# Designing a nanobody against a LytTR-type domain protein

The target was an HTH LytTR-type domain-containing protein from Alicyclobacillaceae, of which the sequence below may be one domain.

Target: MKQFINVKTMDGELKRTEIRRGVGFRLTTKEMILLREDVSYHIYLDDILGVISREEDETGIYQEKVGDTKVAHHFGASSYKIVATKLRMYNRSGMVERGSSTLFTQLSAGFSKQLLELLNA

Starting nanobody (VHH): QVQLQESGGGLVQAGGSLRVSCAASGRFDDKTIMAWFRQAPGKEREFLAAMKRRRNTKYGDSVRGRFTISRDYAKNSVDLQLDGLRPEDTAVYYCAAFYRYNVDRDDDFEIYWGQGTQVTVSS

Predicted complex (target, then binder):
């Protein structure tokens, strides 16, 4: 069974963990983490400027952009545009930090509700 | 929908100051995030400053202490005071606007950008 990359750092207190269509998600009191097999994307909540939703496109896969990298959307969930001022990416070799980034991803209703509650706290 | 118009750019000598302004038209409420970015030729767009919820501000690391964002509710504008300017601050400065959280319309999914205002800092 394939596993997600080991999380090298996690700040704050863990509030929620989800796995959805091969993508891992973690939400803490300080950061949002997206997990893949070979990379993890970390965004401090304080670095999130906005979270913008849309209805899912019936025709299927959206491409997401993290910095200059495109990421495919998962079917069957609401799509979100996350506007971040800073993004940290970890792989087996180390960490890369990017400035202003827009991430498109699908989030469950439970995850997005809790994320927005933390952002509004 | 929101339309944005930047102004206040120009040529200034190193060490000088400029004030750039972003006037917004259309519906504009406290759910709207206003932010400033810049882009120099051959570089990625860089975050400079934003007005966050409850009038909290966020600044990019490269400009903290030199740039100040403020909101003028009477003029319906968001201004960025640029102090201690250096030649490396030369760029096109962009205002951006978007709603903070979940909306159900495609046009609310967009990030609205102004056309930009050129700031040129000579040595």
């Amino acid at each position: 069974m394939k596993q997600f990359i080991n999380v090298k750092t996690m700040d704050g207190e863990l509030k929620r963990t989800e796995i959805r269509r091969g993508v891992g998600f973690r939400l803490t009191t300080k950061e949002m983490i997206l997990l893949r097999e070979d990379v993890s994307y970390h965004i401090y909540l304080d670095d999130i400027l906005g979270v913008i939703s849309r209805e899912e496109d019936e025709t299927g896969i959206y491409q997401e952009k993290v910095g200059d990298t495109k990421v495919a959307h998962h079917f069957g969930a609401s799509s979100y545009k996350i506007v971040a001022t800073k993004l940290r990416m970890y792989n087996r070799s180390g960490m890369v930090e990017r400035g202003s980034s827009t991430l498109f991803t699908q989030l469950s209703a439970g995850f997005s509700k809790q994320l927005l509650e933390l952002l509004n706290a | 929908q929101v339309q944005l118009q930047e102004s206040g750019g120009g040529l200034v000598q190193a060490g000088g100051s400029l004030r750039v302004s972003c006037a917004a038209s259309g519906r504009f409420d406290d759910k709207t995030i206003m932010a400033w970015f810049r882009q120099a030729p051959g570089k990625e767009r860089e975050f400079l400053a934003a007005m966050k919820r409850r009038r909290n501000t966020k600044y990019g690391d490269s400009v903290r202490g030199r740039f100040t964002i403020s909101r003028d509710y009477a003029k319906n504008s968001v201004d960025l005071q640029l102090d201690g300017l250096r030649p490396e601050d030369t760029a096109v400065y962009y205002c951006a606007a978007f709603y903070r959280y979940n909306v159900d319309r495609d046009d609310d999914f967009e990030i609205y950008w102004g056309q930009g205002t050129q700031v040129t800092v000579s040595s």

The site spanned target strand residues L49 to S53, K81 and V83, flanked by helical residues including D46, D47, L116, L119 and N120. Numbering is sequential along each chain and follows no antibody scheme. All structures and binding effects were computed, not measured. Each variant was compared with the baseline, the best design at that point.

## 1. R53->Q + I111->F

The prediction for R53->Q + I111->F was reduced binding. Binder R53, in CDR2, had packed against target N120 and hydrogen-bonded to its side chain and backbone. I111, in CDR3, had only grazed target I52, K81 and V83. Glutamine is shorter than arginine and phenylalanine bulkier than isoleucine, but the variant could not be placed reliably, so the cause remained open.

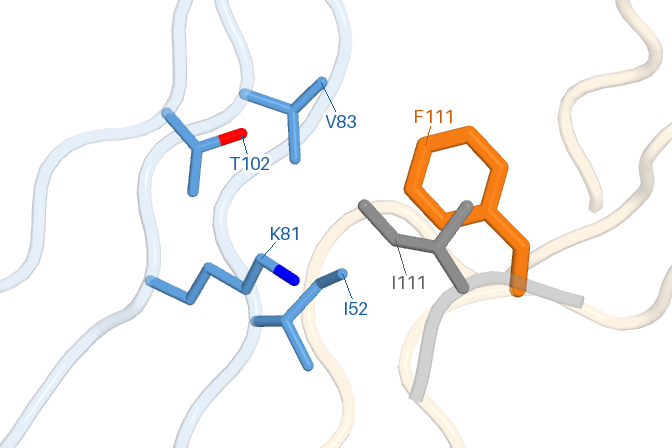
I111->F near target I52, K81 and V83, with the old side chain gray, the new one orange and target residues blue. Throughout, dashed lines are the polar contacts of just the one model drawn; the text goes by what most predictions agree on, which may be fewer bonds.

## 2. R53->L + N102->D

The sequence containing R53->L + N102->D was predicted to bind more loosely. Leucine cannot make arginine's side-chain hydrogen bonds to target N120. In CDR3, N102 had packed against and hydrogen-bonded to target S53, and aspartate replaced its amide donor with a negative charge. Either change could have mattered, and no dependable pose emerged to distinguish them.

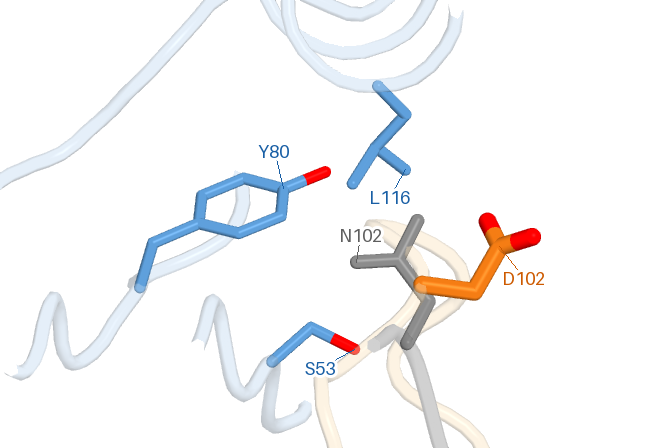
N102->D laid onto the earlier pose, with target S53, Y80 and L116.

## 3. F109->Y

Following F109->Y, the modelled complex was about equally stable. Binder F109, in CDR3, had rested against target I52, S53, R54 and K81, with a backbone hydrogen bond to K81. Tyrosine kept only the packing on S53. That the other contacts went at no evident cost suggested they were dispensable. The starting design remained the baseline.

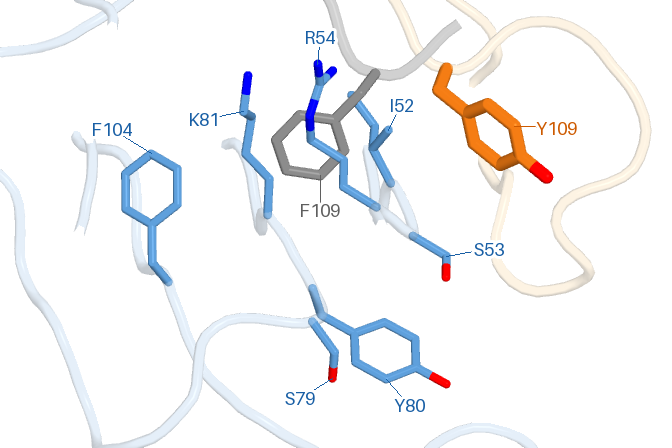
F109->Y among target I52, S53, R54 and K81.

## 4. F98->L

F98->L was predicted to reduce binding. The ring of binder F98, in CDR3, had lain against target L49 and V83. Leucine is also hydrophobic, but smaller and not flat, so it may have covered this patch less well. The variant's own pose was too uncertain to confirm this.

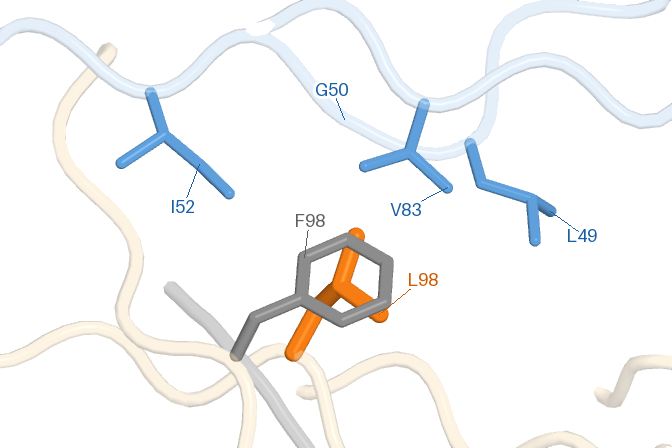
F98->L beside target L49, G50, I52 and V83.

## 5. F98->Y

The sequence containing F98->Y was expected to bind far more loosely. Tyrosine kept the ring but added a hydroxyl, which may have lacked room or a hydrogen-bond partner beside target L49 and V83. Again there was no trustworthy pose. Together, the two substitutions suggested that this position needed both phenylalanine's shape and its nonpolar tip.

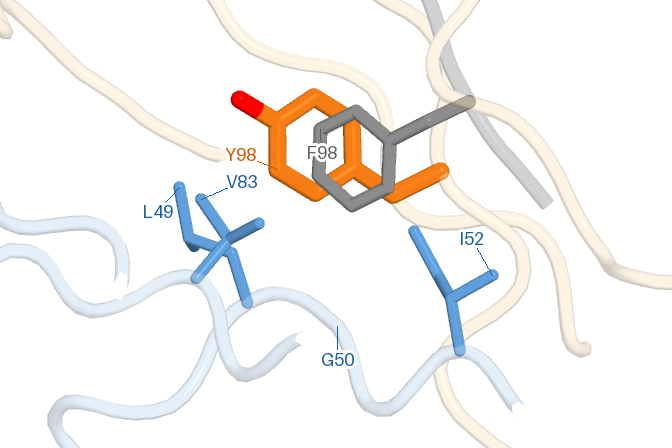
F98->Y beside target L49, G50, I52 and V83.

## 6. K58->R + F109->D

Following K58->R + F109->D, the complex was computed to be much less stable. Binder K58, in CDR2, had formed salt bridges with target D46 and D47. Arginine retained the charge but altered its geometry, while aspartate at 109 put a charge where a ring had lain against target I52 and its neighbours. With no reliable pose, the loss could not be apportioned.

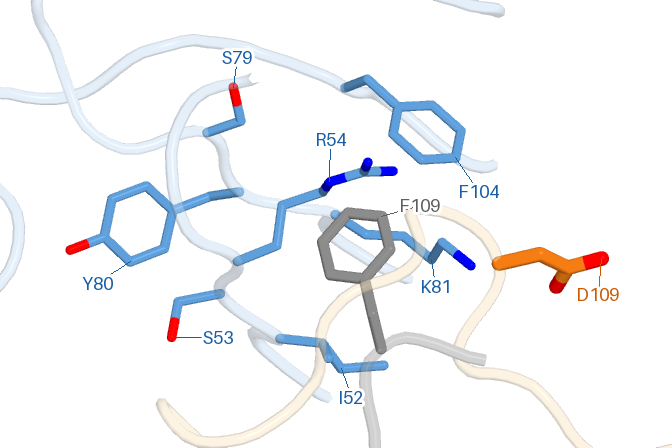
F109->D laid onto the earlier pose, with target I52, S53, R54 and K81.

## 7. Y101->E + I111->D

The prediction for Y101->E + I111->D, both in CDR3, was enhanced binding. Y101 had packed against target L116, whereas glutamate only brushed V51 and L116. In place of isoleucine's marginal contacts, D111 packed against target I52 and formed a salt bridge with K81.

The pose also shifted. Binder I33 and F37 replaced A50 against target L49, and binder R100 exchanged its backbone pairing with target V51 for a hydrogen bond to the I48 backbone. The new charge pair was a plausible contributor, although neither substitution was tested alone. Both were carried into the new baseline.

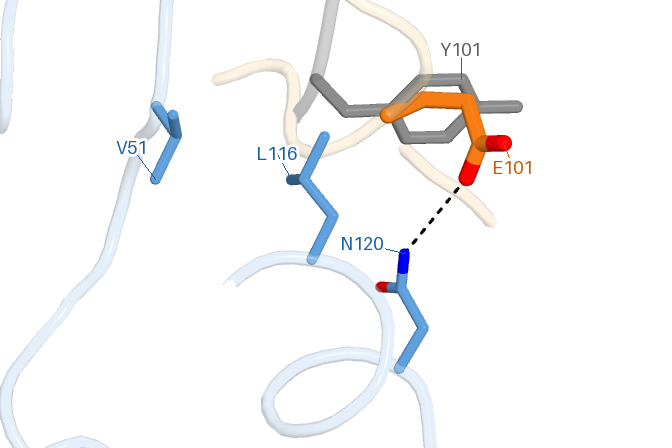
Y101->E near target V51, L116 and N120.

## 8. D106->Q

The sequence containing D106->Q was predicted to bind about as tightly as the baseline. Binder D106, in CDR3, had no persistent target contact, and glutamine merely grazed target S53. Charge apparently mattered little at this peripheral position, and aspartate was retained.

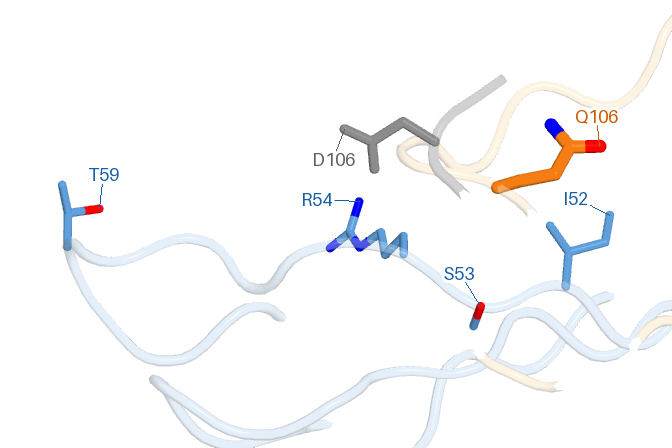
D106->Q near target I52, S53 and R54.

## 9. R100->I + V103->P

Following R100->I + V103->P, the modelled complex was more stable. Binder R100 had hydrogen-bonded to the backbones of target I48 and L119 and packed against L119. Isoleucine kept only the packing. Proline at 103 lost valine's contact with target S53 and made no lasting replacement.

In the shifted pose, binder R53 packed against target N120, binder N102 against target I52, and binder R54 hydrogen-bonded to the backbone of target A121. A compact nonpolar residue may have suited L119, or proline may have stiffened CDR3. The pair was adopted as the baseline.

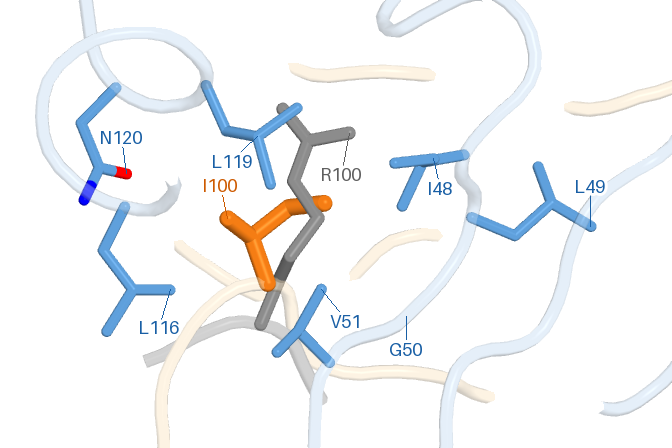
R100->I among target I48, L49, G50, V51 and L119.

## 10. Y99->F + I100->K

Y99->F + I100->K was predicted to reduce binding sharply. The main chain of binder Y99 had hydrogen-bonded to that of target V51, but F99 made no consistent contact. K100 left target L119 and only skimmed N120.

The binder moved, losing packing by R53, E101 and N102 while gaining some by F109 and D111. Since phenylalanine has the same backbone as tyrosine, the broken bond probably reflected displacement of the loop, which either substitution could have caused.

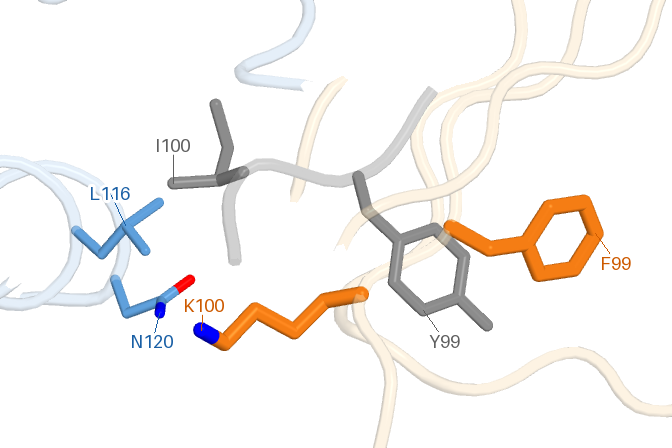
I100->K and Y99->F near target L116 and N120, with the old binder laid onto the new pose.

## 11. Y99->A + I100->W

The sequence containing Y99->A + I100->W was expected to bind much more loosely. Tryptophan spread across target G50, L116 and L119, but A99 lost the backbone bond to target V51 and only grazed V51 and I52. As the pose shifted, binder R54 lost its bond to target A121, and E101 and N102 lost their packing. Broader contact at one position apparently did not compensate for disturbing the loop.

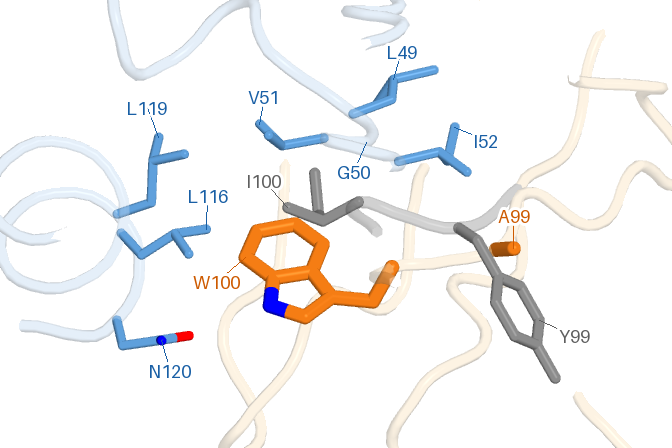
I100->W and Y99->A near target G50, V51, L116 and L119, with the old binder laid onto the new pose.

## 12. F109->Y

Following F109->Y on this later baseline, the complex was computed to be more stable. Both rings made only glancing contact with target I52, so local contacts did not explain the gain. Elsewhere, binder I100 gained packing on target G50, while binder E101 traded target L116 for I52 and paired its backbone with V51. Binder R53 and N102 lost packing.

The same substitution had been neutral in variant 3, so its effect evidently depended on the surrounding sequence. Y109 joined the baseline.

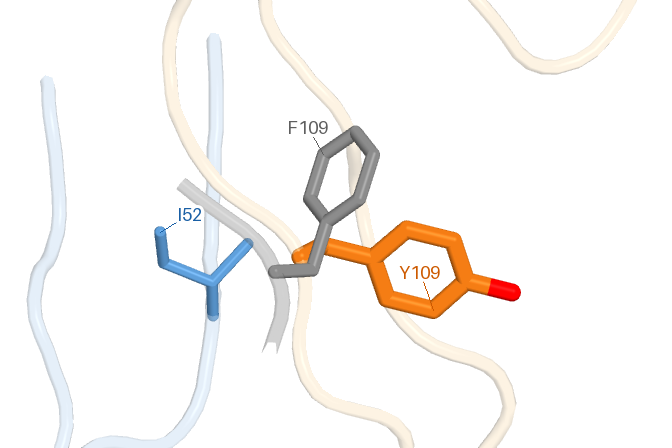
F109->Y beside target I52.

## 13. E110->Y

The prediction for E110->Y, in CDR3, was reduced binding. Glutamate and tyrosine both made minimal contact with target I52, but the salt bridge between binder D104 and target K113 disappeared. The cost may therefore have been indirect, through a change in how the loop sat.

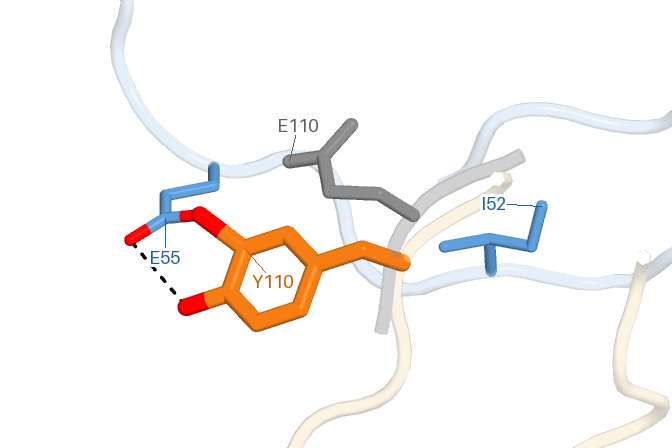
E110->Y near target I52 and E55.

## 14. R55->G + N102->G

The sequence containing R55->G + N102->G was predicted to bind with essentially unchanged tightness. Binder position 55, in CDR2, had no sustained target contact before or after, and both residues at 102 just brushed target L116 and N120. Binder P103 lost its packing on target K113 without evident penalty. The baseline stood.

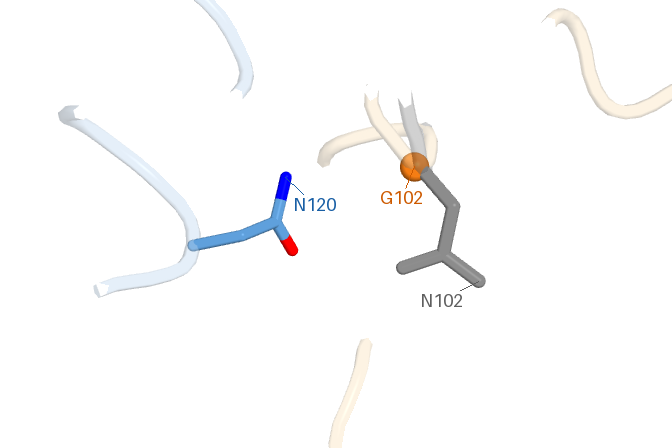
N102->G near target N120.

## 15. R55->G

Following R55->G alone, the modelled complex was about equally stable. Neither residue engaged the target steadily, and a new backbone hydrogen bond from framework R45 to target S100 brought no clear benefit. This implied that N102->G had also been roughly neutral in the previous variant. The substitution was not kept.

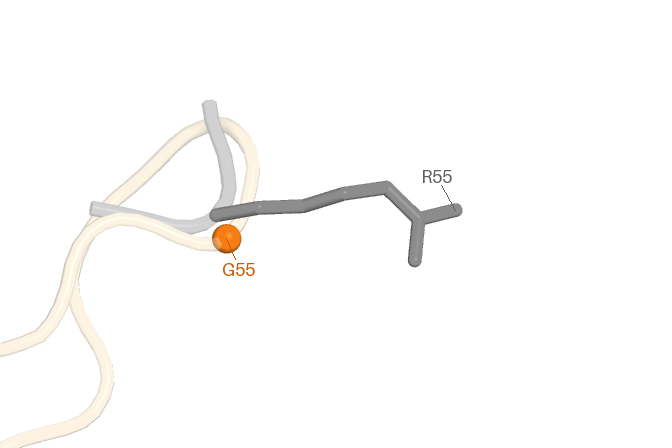
R55->G, with no target residue close enough to be drawn.

## What this target wants from a binder

The best design was variant 12, carrying R100->I + Y101->E + V103->P + F109->Y + I111->D. It was predicted to bind far better than the start, and its interface was modelled with confidence.

Final nanobody: QVQLQESGGGLVQAGGSLRVSCAASGRFDDKTIMAWFRQAPGKEREFLAAMKRRRNTKYGDSVRGRFTISRDYAKNSVDLQLDGLRPEDTAVYYCAAFYIENPDRDDDYEDYWGQGTQVTVSS

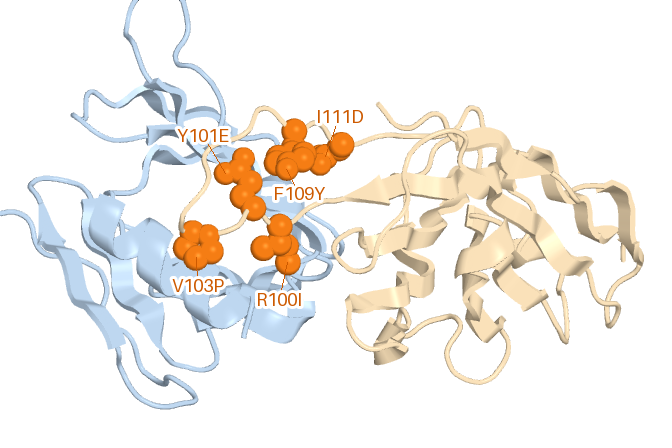
The final complex, with the target pale blue, the binder pale orange and side chains that differ from the start as orange spheres.

The predictions favored a nonpolar core around target L49, formed by binder I33, F47, F98 and I100. F98 also reached target V83, and I100 reached G50 and L119. Beside this core, the backbones of binder Y99 and E101 paired with target V51. E101 also hydrogen-bonded to target S53, and binder P103 lay against target K113, L116 and E117.

Complementary charges surrounded the core, although none was tested in isolation. Binder lysines K52 and K58 met target D46, with K58 also reaching D47. The acidic binder residues E44, D61, D104 and D111 paired with target R98, K86, K113 and K81, respectively. Binder R53 and R54 hydrogen-bonded to target N120 and the A121 backbone.

The predictions favored phenylalanine over leucine or tyrosine at binder position 98, glutamate over tyrosine at 110, and tyrosine at 109 once the loop had been remodelled. They disfavored the paired changes that replaced R53, put arginine at 58 with aspartate at 109, or altered Y99 and I100 and broke the backbone bond to target V51. Binder positions 55, 102 and 106 appeared tolerant of the substitutions tried on the later baselines.